The target is a MOSC domain-containing protein from a Rhodospirillaceae bacterium.

Target sequence: MIKGRVVSLFTTPNGANKMISANHLSCVAGKGIEGDRYALGTGTYSKKPEPGRQLTIIEIEELEALKDHTNISCLPEQCRRNVISEGIRLNDLIGKIISIGTVQLRVHRLCQPCGYLEGKLKKPGLKDALWDKGGVRCEVLNDGKIMVENDISLVE

Starting minibinder sequence: MMTREEYIKEAFKLQDKYPQEFIEFVEKEGGDDAEEDIIENEGEGEVSEPTYEVLKKFVEKKLN

Predicted starting complex, target first:
């Protein structure tokens, strides 16, 4: 069975702030990642409660392909996802449960890029180039820590 | 008279045409809260009521 792995991790306390590199994520079932913008509940603008907003993952391969195919550079810290994975096709896992280390996650849906971020980064074409390639949104199913280098695997 | 959904669609269409002006307007009129809302929810096609008012104001500015 092919296993993915965690390349790098990011959080931010505010969706308008830059992402902060981390060595681990402390995950809380039903809430998300401690210190991250969703789990803090810091927005009258963070929409109706939606479990699929708790944790996001993007494949580093999609960022590499973006650079190779379009010459647009989007660094891991710029793409605003919590987990950067390698070696696993996340788009094939919608509706499934995966594990990262000891933490199980339900993969809810694709995480689409947005034009506002494209404008903030001053990278015209980024939204279109990453459409359907922007990773996945997940629900945290149990408490635990996700660490750099953890295995990522399908549970069901 | 435009609906809420039509204002939101027009606002993001204008964002594509005037990205830096849109960002400056959102920063000035809505601050970090509006920016967070747009970043998190543009791809879902919805925004909160305070953010909607900022988007509507931008659309009205550009149409006039």
């Amino acid at each position: 069975m092919i296993k993915g792995r965690v390349v790098s991790l990011f959080t931010t306390p505010n969706g308008a702030n830059k992402m902060i590199s981390a060595n681990h994520l402390s995950c809380v079932a039903g809430k998300g990642i401690e210190g991250d913008r969703y789990a803090l509940g810091t927005g009258t603008y963070s929409k109706k409660p939606e479990p699929g907003r708790q944790l996001t993952i993007i494949e580093i391969e999609e960022l590499e392909a973006l650079k190779d195919h379009t010459n647009i550079s989007c660094l891991p810290e710029q793409c605003r996802r919590n987990v950067i994975s390698e070696g696993i096709r996340l788009n094939d896992l919608i509706g499934k449960i995966i594990s990262i280390g000891t933490v199980q996650l339900r993969v809810h849906r694709l995480c689409q890029p947005c034009g506002y971020l494209e404008g903030k980064l001053k990278k015209p074409g980024l939204k279109d180039a990453l459409w359907d390639k922007g990773g996945v949104r997940c629900e945290v199913l149990n408490d635990g820590k996700i660490m750099v280098e953890n295995d990522i695997s399908l549970v069901e | 008279m435009m609906t809420r959904e039509e204002y939101i669609k027009e606002a993001f269409k204008l964002q594509d045409k005037y990205p830096q002006e849109f960002i400056e307007f959102v920063e000035k009129e809505g601050g970090d809260d509006a920016e967070e809302d747009i970043i998190e929810n543009e791809g879902e096609g919805e925004v909160s009521e305070p953010t909607y008012e900022v988007l509507k104001k931008f659309v009205e500015k550009k149409l006039n």

All structures and binding effects described here were computed, and none was measured.

## Trial 1

Changing binder Glu27 to Ser and Glu40 to Asp left the ranking about the same. Glu27, in helix 2, had formed a salt bridge with target Lys120, whereas serine only grazed target Tyr116. In helix 3, Asp40 traded the glutamate's salt bridge to target Arg37 for a backbone hydrogen bond with target Arg137. Either these bridges mattered little or the edits offset each other. The starting sequence remained the working design.

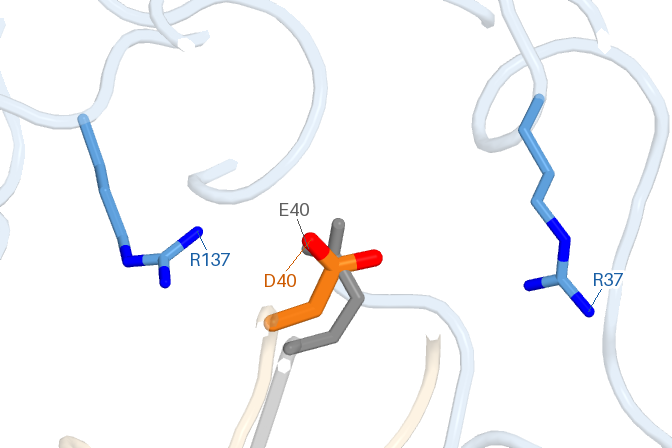
Binder Glu40 to Asp near target Arg37 and Arg137, with the old side chain gray, the new one orange and target residues blue. These views use one predicted model apiece and draw its polar contacts as dashes; the discussion ignores those that don't recur across predictions.

## Trial 2

Binder Ser48 to Tyr gave a far poorer predicted binder and was discarded. The small loop serine had rested against target Tyr45, but the variant could not be placed reliably on the target. An aromatic ring may have been too bulky there.

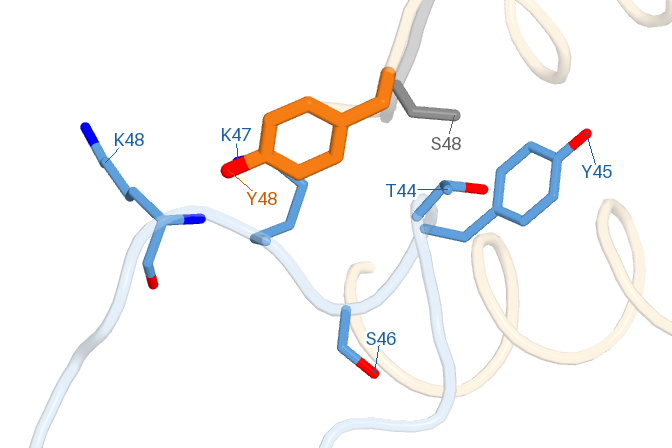
Binder Ser48 to Tyr, overlaid on the earlier pose, beside target Thr44 through Lys48.

## Trial 3

With binder Gln15 to Leu, in helix 1, predicted binding was essentially unchanged, and the edit was not kept. Leucine preserved the packing against target Gly115 and Tyr116 but could not make glutamine's hydrogen bond to the Tyr116 backbone. A new salt bridge between binder Glu42 and target Lys127 may have compensated.

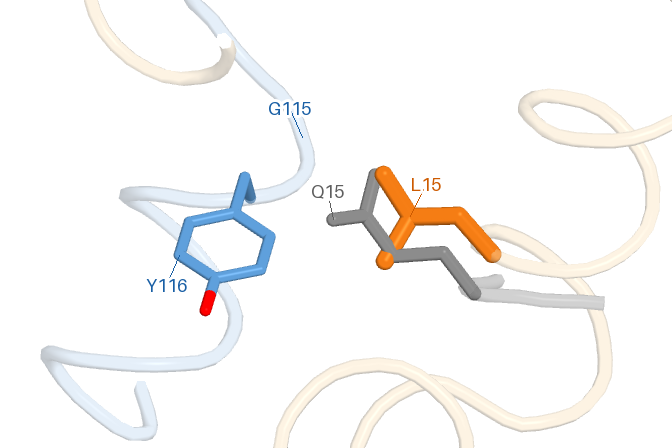
Binder Gln15 to Leu beside target Gly115 and Tyr116.

## Trial 4

Binder Ile39 to Tyr together with Pro50 to Glu ranked far higher, and this became the working design. In helix 3, Tyr39 retained isoleucine's contacts with target Arg80 and Tyr116 and also reached Leu117, as suits a larger ring on a partly hydrophobic surface. In helix 4, position 50 exchanged packing against target Tyr45 for a salt bridge with target Lys47. Binder Asp32 also gained a hydrogen bond to target Asn14, and binder Glu40 a salt bridge to target Arg137. Neither edit was tested alone, so the credit could not be divided.

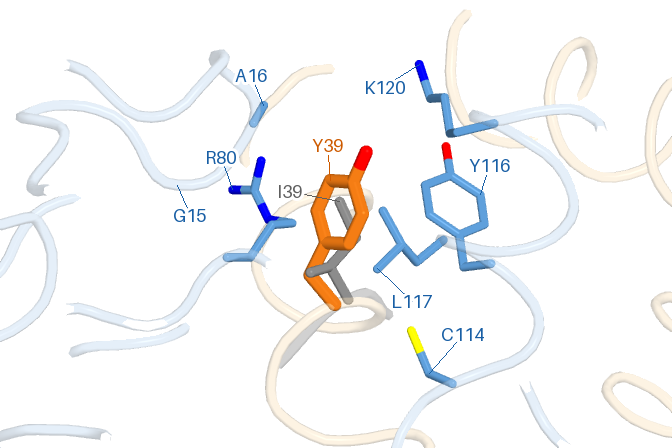
Binder Ile39 to Tyr among target residues including Arg80, Tyr116 and Leu117.

## Trial 5

Binder Glu36 to Asp ranked level with the working design and was not adopted. Both acids lay against target Gly15 from helix 3, suggesting that this contact did not need glutamate's extra length.

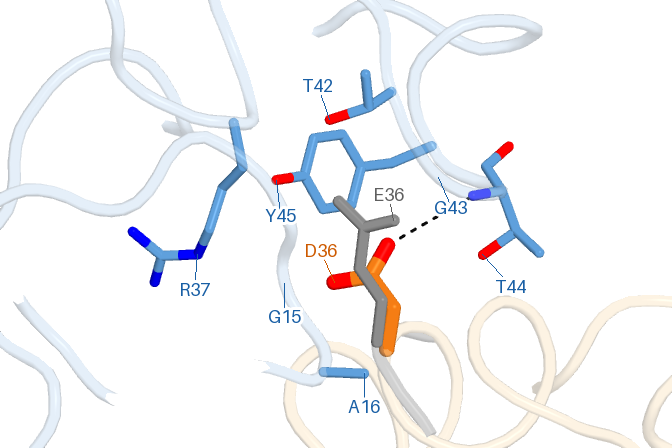
Binder Glu36 to Asp near target Gly15, Ala16 and Arg37.

## Trial 6

The ranking fell sharply with binder Glu36 to Pro, which was rejected. Glutamate had touched target Gly15, while the proline variant had no dependable binding mode. Proline lacks a backbone amide hydrogen and may have distorted helix 3, which carried much of the interface.

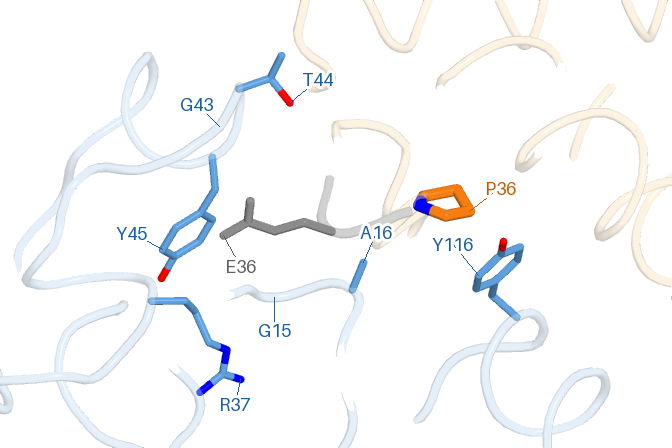
Binder Glu36 to Pro, overlaid on the earlier pose, near target Gly15, Ala16 and Arg37.

## Trial 7

Binder Asp32 to Glu made no appreciable difference to predicted binding, so aspartate stayed. Either acid at this helix 3 position hydrogen-bonded to target Asn14 and contacted Ala16. The site apparently accommodated both lengths.

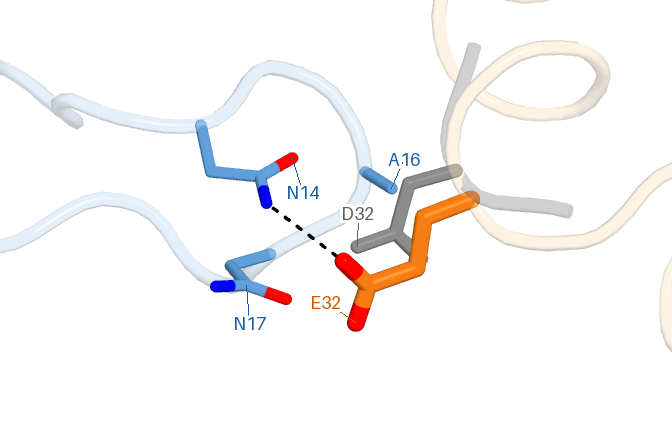
Binder Asp32 to Glu beside target Asn14, Ala16 and Asn17.

## Trial 8

Combining binder Ile23 to Gln with Glu36 to Arg produced a much poorer predicted binder, and both edits were dropped. Ile23, in helix 2, had nestled against target Tyr116, Gly119 and Lys120, and binder Glu36 against target Gly15. The variant's placement was uncertain. Glutamine may have weakened hydrophobic packing, or the new arginine may have been repelled by nearby target Arg37.

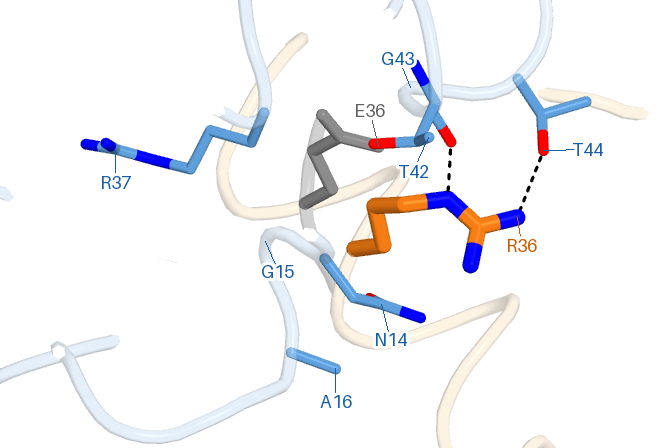
Binder Glu36 to Arg near target Asn14, Gly15 and Arg37.

## Trial 9

Binder Glu42 to Leu ranked far lower and was set aside. This loop glutamate had contacted target Cys114 and hydrogen-bonded to the backbone of Gly115 and Tyr116. Leucine made no lasting contact, and new packing between binder Asp37 and target Thr44 did not make up for it. Backbone amides at the start of a helix, as here on the target, suit a carboxylate, which probably explains why a hydrocarbon could not substitute.

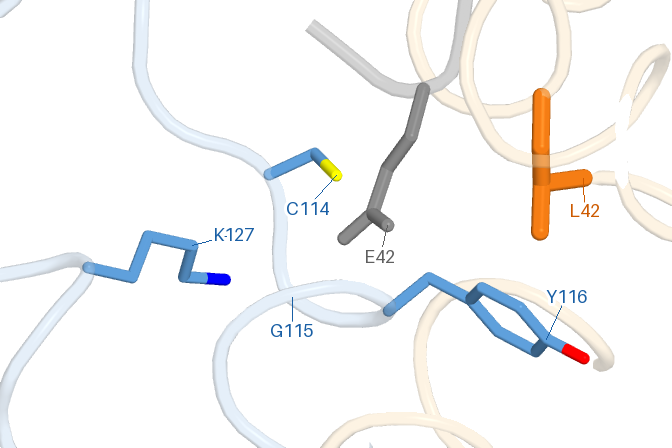
Binder Glu42 to Leu near target Cys114, Gly115, Tyr116 and Lys127.

## Trial 10

Binder Gln15 to Met was about as good a predicted binder as the working design, which was retained. Like leucine, methionine stayed against target Gly115 and Tyr116 without the backbone hydrogen bond, suggesting that the bond was dispensable. Target Lys127 switched its salt bridge from binder Asp16 to Glu42, and binder Glu44 lost its bridge to target Arg137.

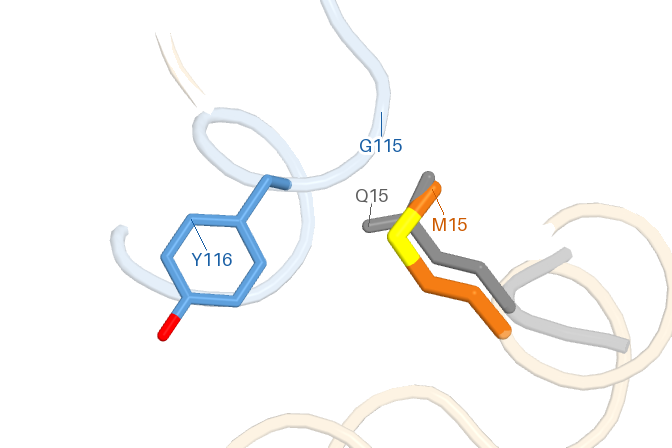
Binder Gln15 to Met beside target Gly115 and Tyr116.

## Trial 11

Binder Glu36 to Asp with Tyr39 to Pro ranked much lower and was not carried forward. No convincing complex emerged to replace the contacts of position 36 with target Gly15 and position 39 with target Arg80, Tyr116 and Leu117. Since Asp36 alone had been neutral, proline was the likely cause, removing the ring and perhaps disrupting helix 3.

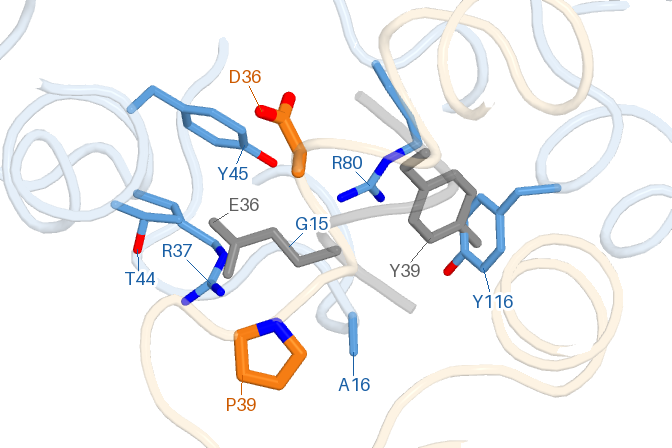
Binder Glu36 to Asp and Tyr39 to Pro near target Gly15, Arg80 and Tyr116.

## Trial 12

Binder Gly43 to Ser yielded a better predicted binder and entered the working design. The loop glycine had no consistent partner on the target, whereas serine lay against target Gln112. Besides adding this contact, serine may have restrained the loop beside binder Glu42.

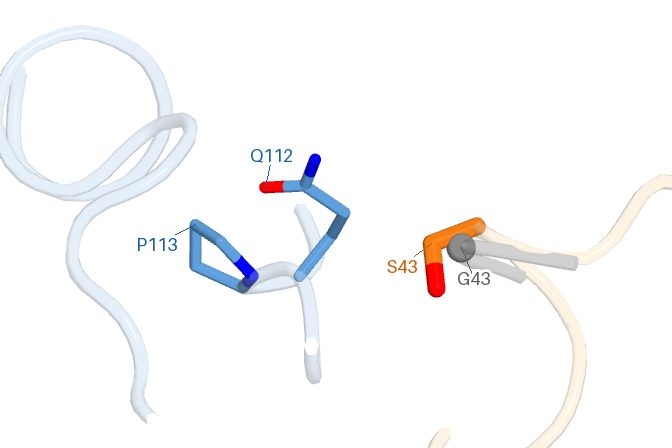
Binder Gly43 to Ser beside target Gln112 and Pro113.

## Trial 13

Pairing binder Gln15 to Tyr with Asn41 to Glu lowered the ranking greatly, and neither was kept. Gln15 had engaged target Gly115 and Tyr116, and binder Asn41, in helix 3, had hydrogen-bonded to target Arg53. The variant could not be positioned with confidence. Tyrosine may have crowded a site that accepted leucine and methionine, but the glutamate could also have been responsible.

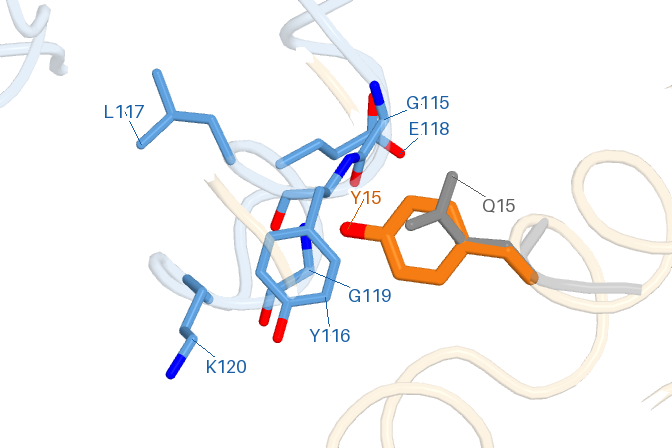
Binder Gln15 to Tyr, overlaid on the earlier pose, beside target Gly115 through Lys120.

## Trial 14

Binder Asp32 to Leu plus Val47 to His was a far poorer predicted binder and was discarded. Leu32 still touched target Ala16 but could not hydrogen-bond to Asn14, while neither residue at binder loop position 47 engaged the target steadily. Elsewhere, binder Gln15 lost its contact with target Gly115 and its bond to the Tyr116 backbone, and binder Glu44 lost its bridge to target Arg109. Binder Glu36 gained a hydrogen bond to the target Gly15 backbone, and binder Tyr39 reached target Cys114. The interface seemed to have shifted, though which edit caused this was unresolved.

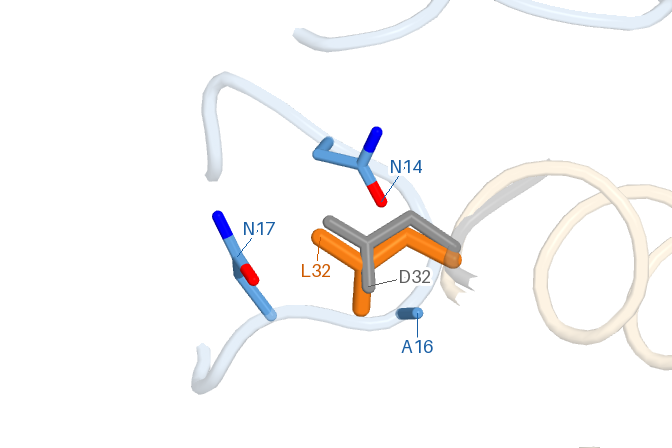
Binder Asp32 to Leu beside target Asn14, Ala16 and Asn17.

## Trial 15

Binder Ile23 to Val with Glu36 to Asp ranked lower, leaving the working design unchanged. Val23 still met target Tyr116, Gly119 and Lys120, and Asp36 still met target Gly15, so the contacts did not explain the decline. The earlier neutrality of Asp36 pointed toward valine, which may have filled the site less fully.

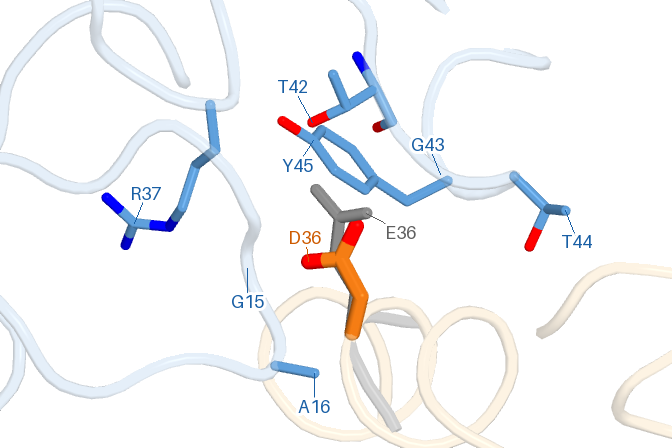
Binder Glu36 to Asp near target Gly15, Ala16 and Arg37.

## Trial 16

A much poorer predicted binder resulted from binder Glu35 to Ala and Tyr39 to Asn, both in helix 3, and the pair was rejected. Ala35 still touched target Tyr116 but lost the hydrogen bond to it, the salt bridge to Lys120 and the contact with Ala16. Asn39 kept target Tyr116 and bonded to the Gly15 backbone, but no longer reached Ala16, Arg80 or Leu117. Binder Glu27 gained a hydrogen bond to target Tyr116, while binder Asp32 lost its bond to target Asn14. Either shortened side chain could have weakened the enclosure of target Tyr116.

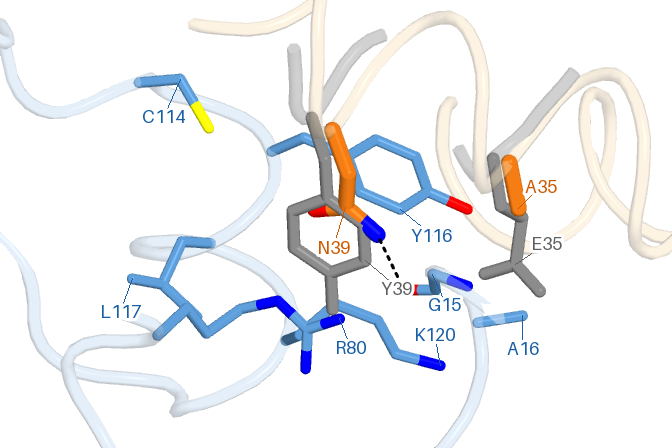
Binder Tyr39 to Asn and Glu35 to Ala near target Arg80, Tyr116, Leu117 and Lys120.

## Trial 17

Binder Glu46 to Pro ranked higher and was carried forward. By this stage the loop glutamate had no persistent target contact, and proline only brushed target Ser46 and Lys48. However, binder Ser43 gained a hydrogen bond to the target Pro113 backbone, and binder Glu44 gained packing against target Arg137. Proline may therefore have helped indirectly, by stiffening the loop in a favorable shape.

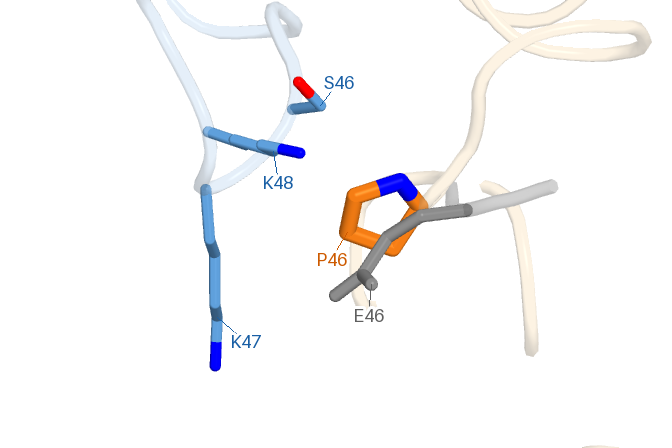
Binder Glu46 to Pro beside target Ser46, Lys47 and Lys48.

## What the predictions favored

The best design combined Ile39 to Tyr, Gly43 to Ser, Glu46 to Pro and Pro50 to Glu. It ranked far above the start, with a confidently modelled interface.

Final sequence: MMTREEYIKEAFKLQDKYPQEFIEFVEKEGGDDAEEDIYENESEGPVSEETYEVLKKFVEKKLN

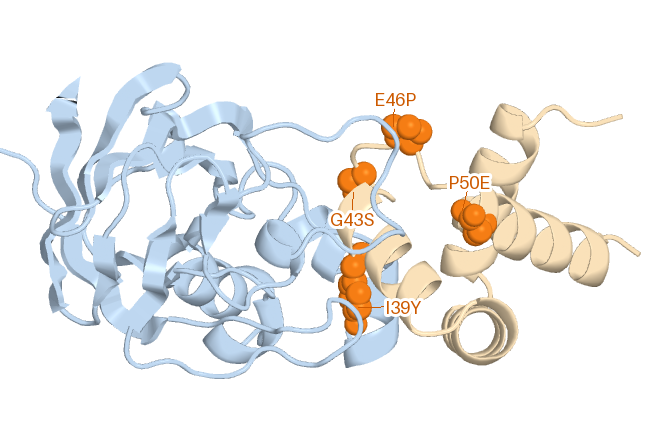
The final complex, with the target pale blue, the binder pale orange and side chains that differ from the start as orange spheres.

The predictions favored a binder that surrounded target Tyr116. Binder Phe22, Ile23, Val26, Ile38 and Tyr39 supplied hydrophobic packing, with Tyr39 extending to target Arg80 and Leu117, while binder Glu35 linked target Tyr116 and Lys120. Binder position 15 accepted glutamine, leucine or methionine.

Polar contacts bordered this core. The clearest preference was for glutamate over leucine at binder position 42, facing the backbone of target Gly115 and Tyr116. Either acid served at binder positions 32 and 36. Binder Glu40 and Glu44 paired with target Arg137, and Glu44 also with Arg53 and Arg109, although it lay close to the like-charged target Glu50. In the binder loop, serine at 43 and proline at 46 were favored.

The predictions argued against proline within binder helix 3, leucine at 42 and tyrosine at 48. Less certainly, because the evidence came from paired edits, they disfavored smaller or more polar residues at binder positions 23 and 39, and removal of the acids at 32 and 35.